The starting design was an 88-residue helical minibinder, modelled with its first helix lying against the PBDC1 homolog from Ustilaginomycotina. All structures and effects of edits described here were computed, and none was measured.

Target sequence: MSLSTFDPNQAQNLPEIEKQIAVRCVEHAQTYWSLLQKVRGSALRLTKLDNDIYSDFEQTFPELASSDDAIRKIDEDAMKSPAGKEKWRNFIMKYEKTVADYNFGTLIRTDASDEYTQDNTIFLTRFQFYVFEIARCRRGMNDWVFHQARKEKSENAAK

Starting binder: NDDDDEEQKERESIALFKARFFRIVFVKFGISASTYISLAGAMLRGMKEAGASEEALSEGWQIFAKERTKMGPEDQRRLIEALRAALQ

Predicted complex (target, then binder):
């Protein structure tokens, strides 16, 4: 007899919740990749707060914001360091009430110059995803995805 | 029709892309083998019911089956059986 593992009036038990989380994570990543294929990243708005987030990022992480390489290729070890974790936690907390799902786990490409692959994908919070992808989009680092998709469509149509 | 064929190919491409993401989520996000097996079977079945080509079904099967080496023997058997059942 389980004392607290099932309540038909609550959403779902742990295995169904895990499935829903996995599905949301995958659908978010697929939707974002499809969006990058259809619209230049430099023209995208990812949140209502993109300007605020980007400005705050530049002030909070000037060492990252001043380096295109640091934005293009994420240094996961620096983010997971004790100092990195504390600084990111403080930054993320500013947005906990204004960015939906801010702490939800989200897949992001490690290097924006490559596609999602097992070796080029890391797990971050949804808010960290927005920070890096807003910056990547504004700096044109994602535009190749759109151009590659258009080139492939043009080549297929010519066949 | 050409529009129907292109829509079918897009659905297949989206499904295969999702299959690769579920594999990544299993490896990186650490969902349980039981959850991965359930999702793999459901996705492959969905592709078959939507009329996916034999080539797309074979590719989906191979994508999902690749990570069986990260499971214990019983879960490996369960994964393969779920994938086989999805194609019946």
């Amino acid at each position: 007899m389980s004392l607290s593992t099932f309540d038909p009036n609550q959403a779902q038990n742990l295995p169904e919740i895990e499935k829903q989380i996995a599905v949301r994570c995958v659908e978010h990543a697929q939707t974002y990749w499809s969006l990058l294929q259809k619209v230049r990243g430099s023209a995208l708005r990812l949140t209502k707060l993109d300007n605020d987030i980007y400005s705050d990022f530049e002030q909070t992480f000037p060492e990252l914001a001043s380096s295109d390489d640091a934005i293009r290729k994420i240094d996961e070890d620096a983010m997971k360091s004790p100092a990195g974790k504390e600084k990111w936690r403080n930054f993320i907390m500013k947005y906990e009430k204004t960015v939906a799902d801010y702490n939800f786990g989200t897949l992001i490409r490690t290097d924006a110059s490559d596609e999602y692959t097992q070796d080029n994908t890391i797990f971050l919070t949804r808010f960290q995803f927005y920070v890096f992808e807003i910056a990547r989009c504004r700096r044109g680092m994602n535009d190749w995805v759109f151009h590659q998709a258009r080139k492939e469509k043009s080549e297929n149509a010519a066949k | 029709n050409d529009d129907d064929d292109e829509e079918q190919k897009e659905r297949e491409s989206i499904a295969l892309f999702k299959a690769r993401f579920f594999r990544i989520v299993f490896v990186k996000f650490g969902i349980s083998a039981s959850t991965y097996i359930s999702l793999a079977g459901a996705m492959l079945r969905g592709m078959k019911e939507a009329g996916a080509s034999e080539e797309a079904l074979s590719e989906g099967w191979q994508i999902f089956a690749k990570e069986r080496t990260k499971m214990g023997p019983e879960d490996q058997r369960r994964l393969i059986e779920a994938l086989r059942a999805a194609l019946q």

Along binder helix 1, Ile14, Phe17, Lys18, Phe21 and Phe22 faced a target helix carrying Val26, Gln30 and Trp33. Further on, the binder's Ile24, Val25, Lys28 and Phe29 met strand and loop residues of the target, including Leu107, Gln118 and Phe123. The binder's next loop and second helix sat against target Glu18 and Lys19. Each candidate below was made from, and compared with, the baseline, meaning the best design up to that point.

I24S was predicted to bind far worse. Binder Ile24 had rested against target Thr117, Gln118 and Thr121, and with serine there the binder could not be placed reliably. A small polar side chain probably gave up nonpolar packing that this patch needed.

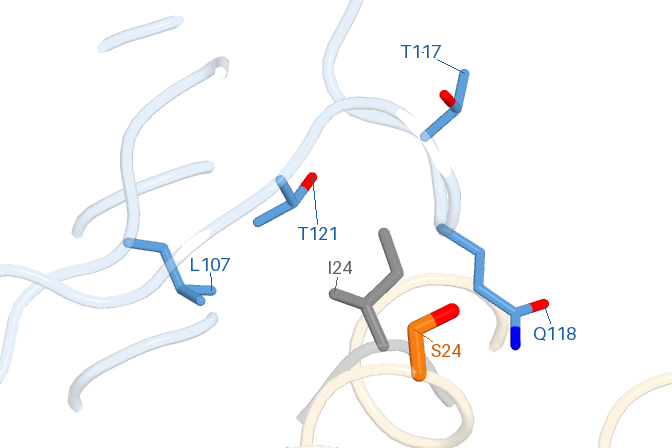
I24S beside target Leu107, Thr117, Gln118 and Thr121, with the old side chain in gray, the new one in orange and target residues in blue. Dashes in these pictures mark polar contacts in a single prediction; only those that persist from model to model count as bonds in the text.

With K18L, predicted binding was also far worse. The binder's lysine had lain across target Val26 and Gln30, while the leucine variant gave no trustworthy pose. Leucine is hydrophobic enough for such packing, so the lysine's reach or charge may have been what mattered.

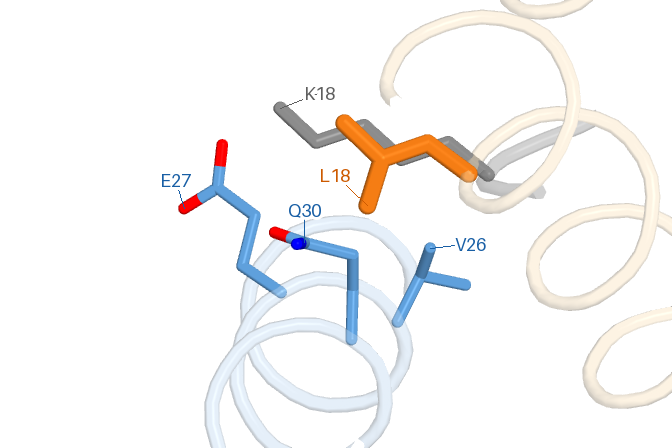
K18L, laid onto the earlier design's pose, with target Val26, Glu27 and Gln30.

I24L was predicted to bind worse. The packing against target Thr117, Gln118 and Thr121 again gave way to an uncertain pose, though the penalty was smaller than with serine. Leucine matches isoleucine in size but branches further from the backbone, which suggests that shape counted alongside hydrophobicity.

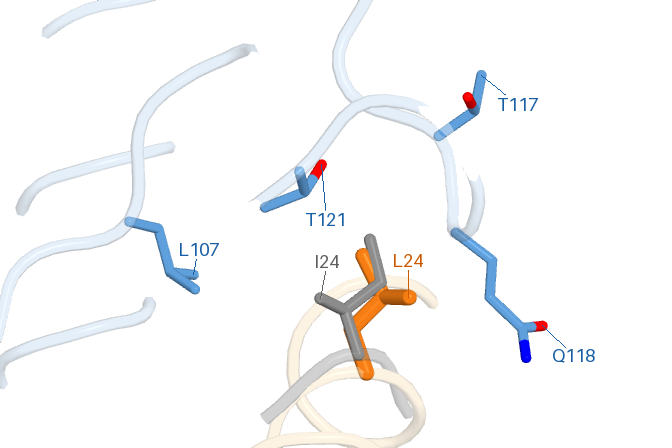
I24L with target Leu107, Thr117, Gln118 and Thr121.

T35A left predicted binding about the same. In binder helix 2, Thr35 had hydrogen-bonded to target Glu18 and leaned on Glu18 and Lys19, whereas alanine only grazed that area. The bond seemed dispensable, perhaps because binder Ser32 also held the same glutamate.

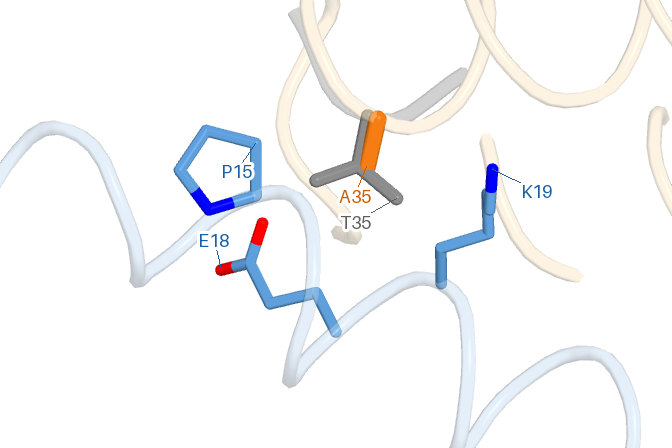
T35A near target Pro15, Glu18 and Lys19.

The E6K candidate was predicted to bind much like the baseline. Binder Glu6, early in helix 1, had only brushed target Lys153, and the lysine found no lasting partner. The charge reversal was probably too peripheral to matter.

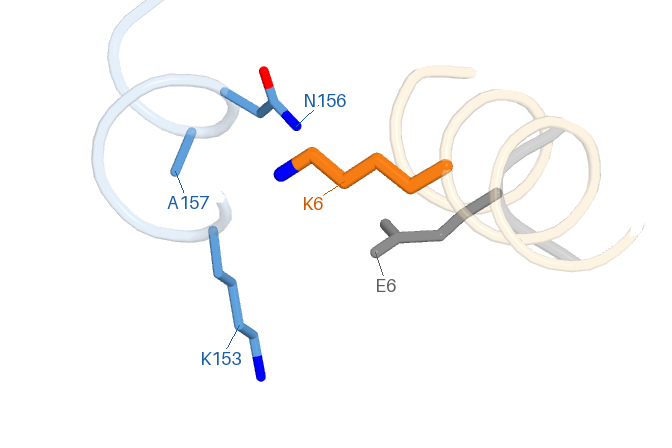
E6K with target Lys153, Asn156 and Ala157.

F21I was predicted to bind far better, and it became the baseline. In the middle of the interface, binder Phe21 had contacted target Val26, Ala29, Leu107 and Tyr116, and isoleucine kept all but Leu107. Binder Phe17 also gained target Ala29, while binder Phe22 lost target Val23. The ring may have been too bulky for this hydrophobic site, with isoleucine letting the helix settle more comfortably.

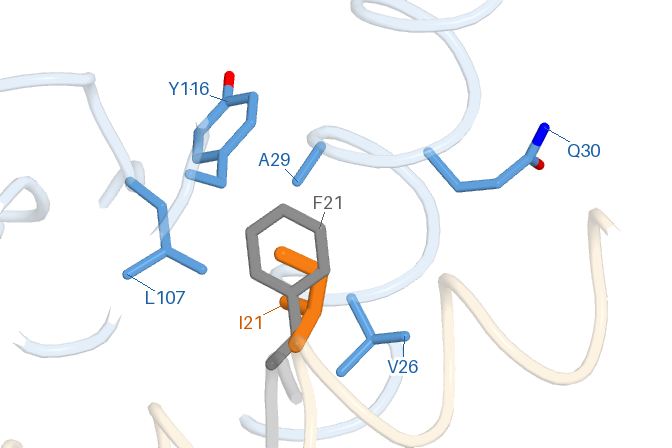
F21I among target Val26, Ala29, Gln30, Leu107 and Tyr116.

Predicted binding was better with F29A, which was carried forward as well. In the baseline, binder Phe29 at the end of helix 1 covered target Leu107, Thr121, Ile122 and Phe123. Alanine retained only Phe123, but binder Phe22, Ile24 and Val25 picked up target Ala22, Leu107 and Cys25, respectively. Removing the ring plausibly let these neighbours seat better, outweighing a lost salt bridge from binder Glu10 to target Lys38 and lost packing of binder Phe17 against target Tyr116.

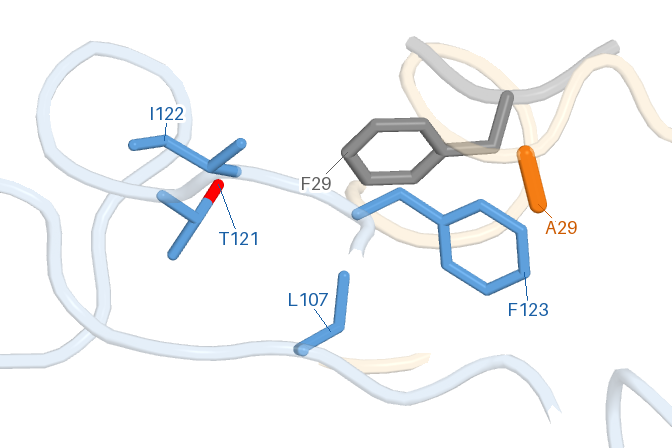
F29A against target Leu107, Thr121, Ile122 and Phe123.

A42E made no real difference to predicted binding. Binder Ala42 in helix 2 had no consistent contact, while glutamate formed a salt bridge with target Lys19, and binder Leu39 reached target Val23. Surface salt bridges often barely repay the cost of shedding water, which may be why nothing was gained.

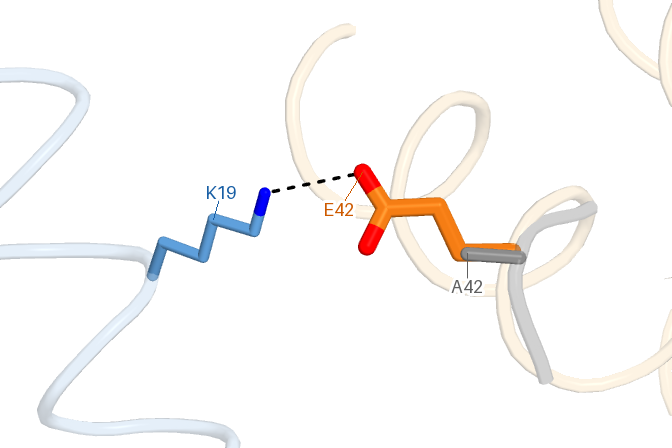
A42E with target Lys19.

S13R was predicted to bind about as well as the baseline. Neither serine nor arginine at this helix 1 position engaged the target steadily. Contacts shifted elsewhere, with binder Val25 trading target Leu107 for Phe123, for example, but to no net effect.

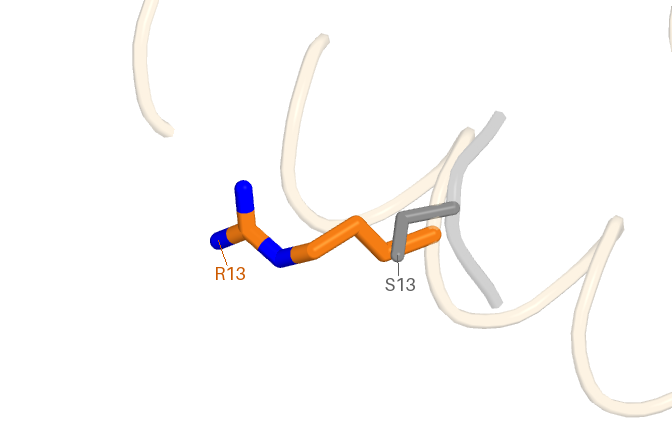
S13R, with no target residue close enough to be drawn.

The F22L+R23A candidate was predicted to bind better and took over as the baseline. Binder Phe22 had touched target Ala22 and Val26, and leucine kept just Val26. Binder Arg23 had hydrogen-bonded to target Gln118, which alanine hardly reached. Meanwhile, binder Phe17 and Ile24 both gained target Tyr116, binder Ser38 bonded to target Lys19, and binder Val25 lost target Cys25. Less bulk may again have eased the fit, though neither edit was tested alone.

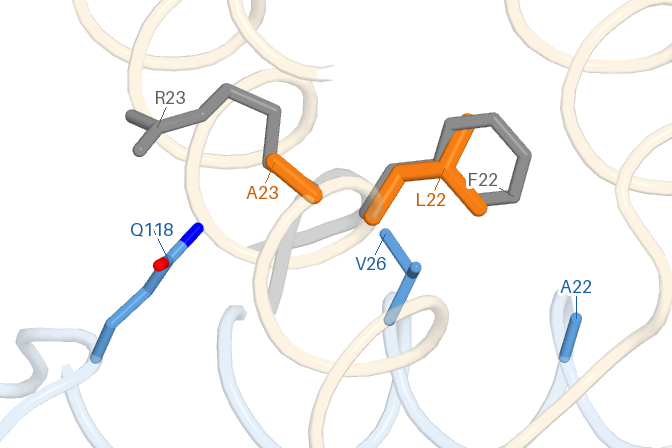
F22L+R23A with target Ala22, Val26 and Gln118.

With T35V, predicted binding was essentially unchanged. Valine lacks the hydroxyl that had bonded to target Glu18, but it nestled against target Pro15, Glu18 and Lys19. As with alanine earlier, the hydrogen bond appeared optional.

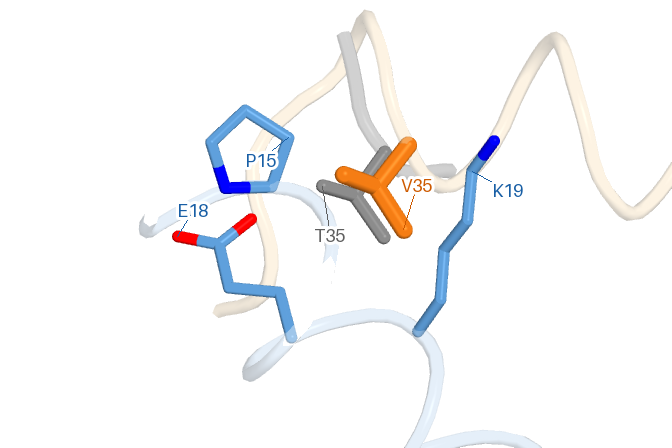
T35V near target Pro15, Glu18 and Lys19.

I21A+L22V was predicted to bind worse. Binder Ile21 had spanned target Val26, Ala29 and Tyr116, but alanine reached only Val26. Valine at binder position 22 kept leucine's contact with target Val26, and binder Ile24 lost target Leu107 and Tyr116. The contacts suggest an underfilled site at position 21, although the valine may have shared the blame.

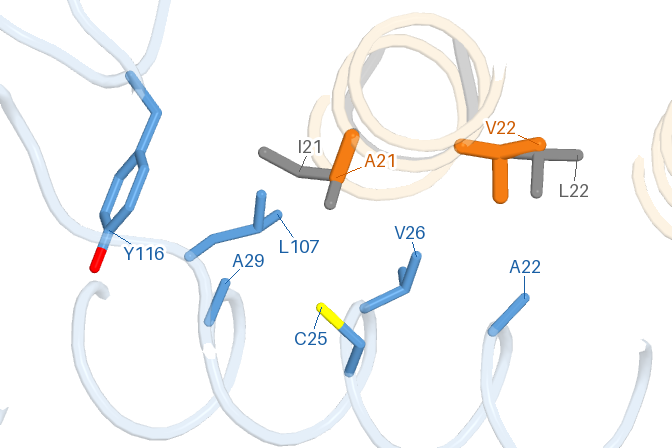
I21A+L22V with target Ala22, Cys25, Val26, Ala29, Leu107 and Tyr116.

K18R+E67Q came out level with the baseline in predicted binding. Arginine preserved binder Lys18's packing against target Val26 and Gln30, but not the salt bridge to target Glu27 seen in this baseline. In binder helix 3, Gln67 hydrogen-bonded to target Gln118 just as Glu67 had. Set beside K18L, this hinted that position 18 needed a long, positively charged side chain more than that particular bridge.

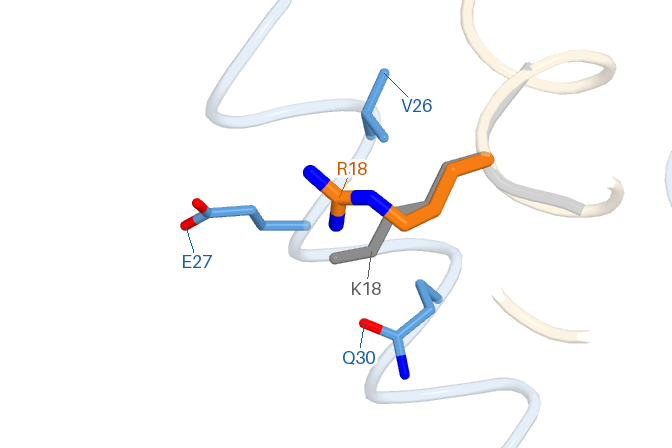
K18R with target Val26, Glu27 and Gln30.

V25L was predicted to bind neither better nor worse. Binder Val25 had sat on target Ala22 and Leu107, and leucine added target Cys25 and Phe123. However, binder Lys28 lost its hydrogen bond to the backbone of target Gln118, so the changes may have cancelled out.

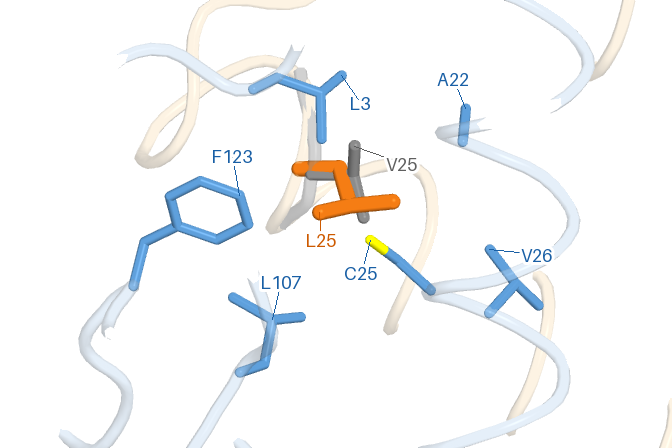
V25L among target Leu3, Ala22, Cys25, Val26, Leu107 and Phe123.

G30K had little effect on predicted binding. In the loop after binder helix 1, glycine and lysine alike only skimmed target Glu18. Target Gln118 exchanged its hydrogen bond with binder Glu67 for one with the backbone of binder Ala23, and binder Ser38 let go of target Lys19, apparently at no net cost.

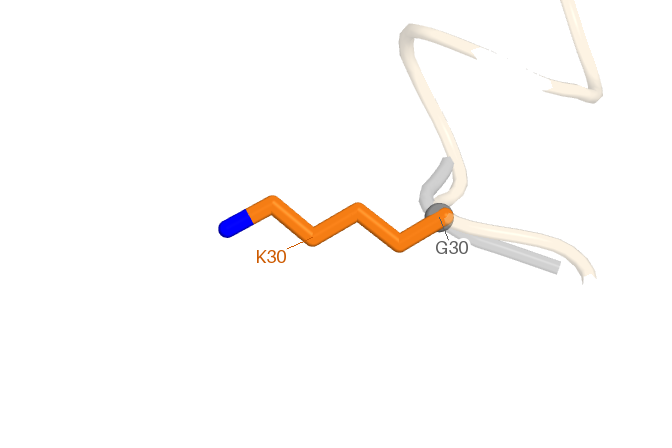
G30K, with no target residue near enough to be shown.

F17R+I31T was predicted to bind about the same as the baseline. Binder Phe17 had covered target Ala29, Gln30, Trp33 and Tyr116, whereas arginine kept only Trp33. In the binder's loop, threonine retained Ile31's contact with target Glu18 but lost target Ala22. Binder Ile21 also swapped target Tyr116 for Gln30. The contacts did not explain why losing this much packing was tolerated.

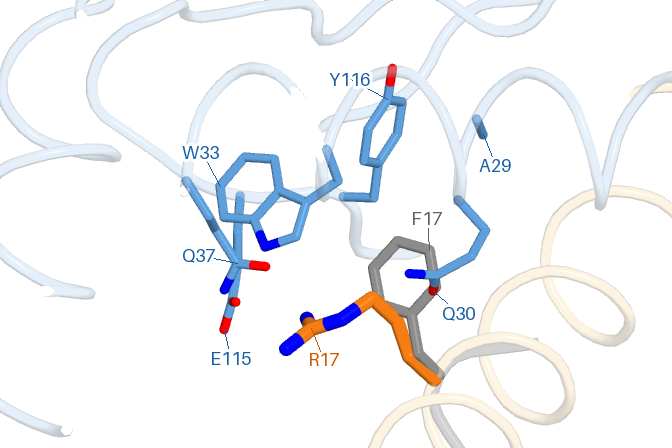
F17R with target Ala29, Gln30, Trp33, Gln37, Glu115 and Tyr116.

The best design overall carried F21I+F22L+R23A+F29A. It was predicted to bind far better than the start, and its interface was modelled with confidence.

Final sequence: NDDDDEEQKERESIALFKARILAIVFVKAGISASTYISLAGAMLRGMKEAGASEEALSEGWQIFAKERTKMGPEDQRRLIEALRAALQ

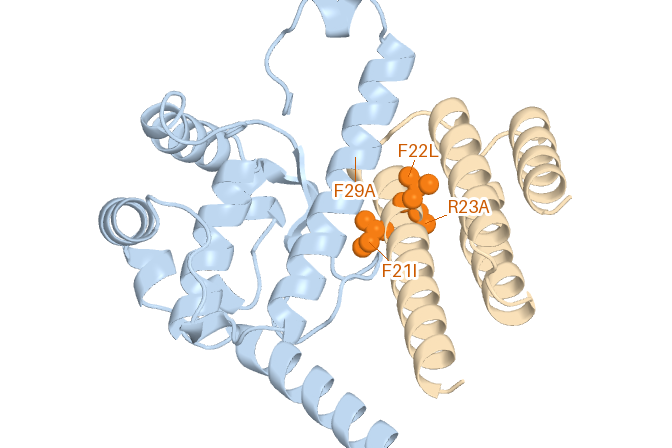
The whole final complex, with the target in pale blue, the binder in pale orange and side chains that differ from the start as orange spheres.

For this target, the predictions favored a binder helix with medium-sized hydrophobic side chains at its centre. Isoleucine did best at binder position 21, against target Val26, Ala29 and Tyr116, and at position 24, against target Leu107 and the Tyr116 to Thr121 stretch. Binder position 18 suited lysine, or apparently arginine, lying across target Val26 and Gln30. Alanine was preferred at binder position 29, as was the pairing of Leu22 with Ala23.

On the binder, the predictions argued against phenylalanine at 21 or 29, leucine at 18, serine or leucine at 24, and shrinking 21 and 22 together to alanine and valine. New charges around the rim brought no predicted gain, and position 35 did not need its hydroxyl. What the predictions seemed to reward most was a first helix that filled the target's hydrophobic surface without crowding it.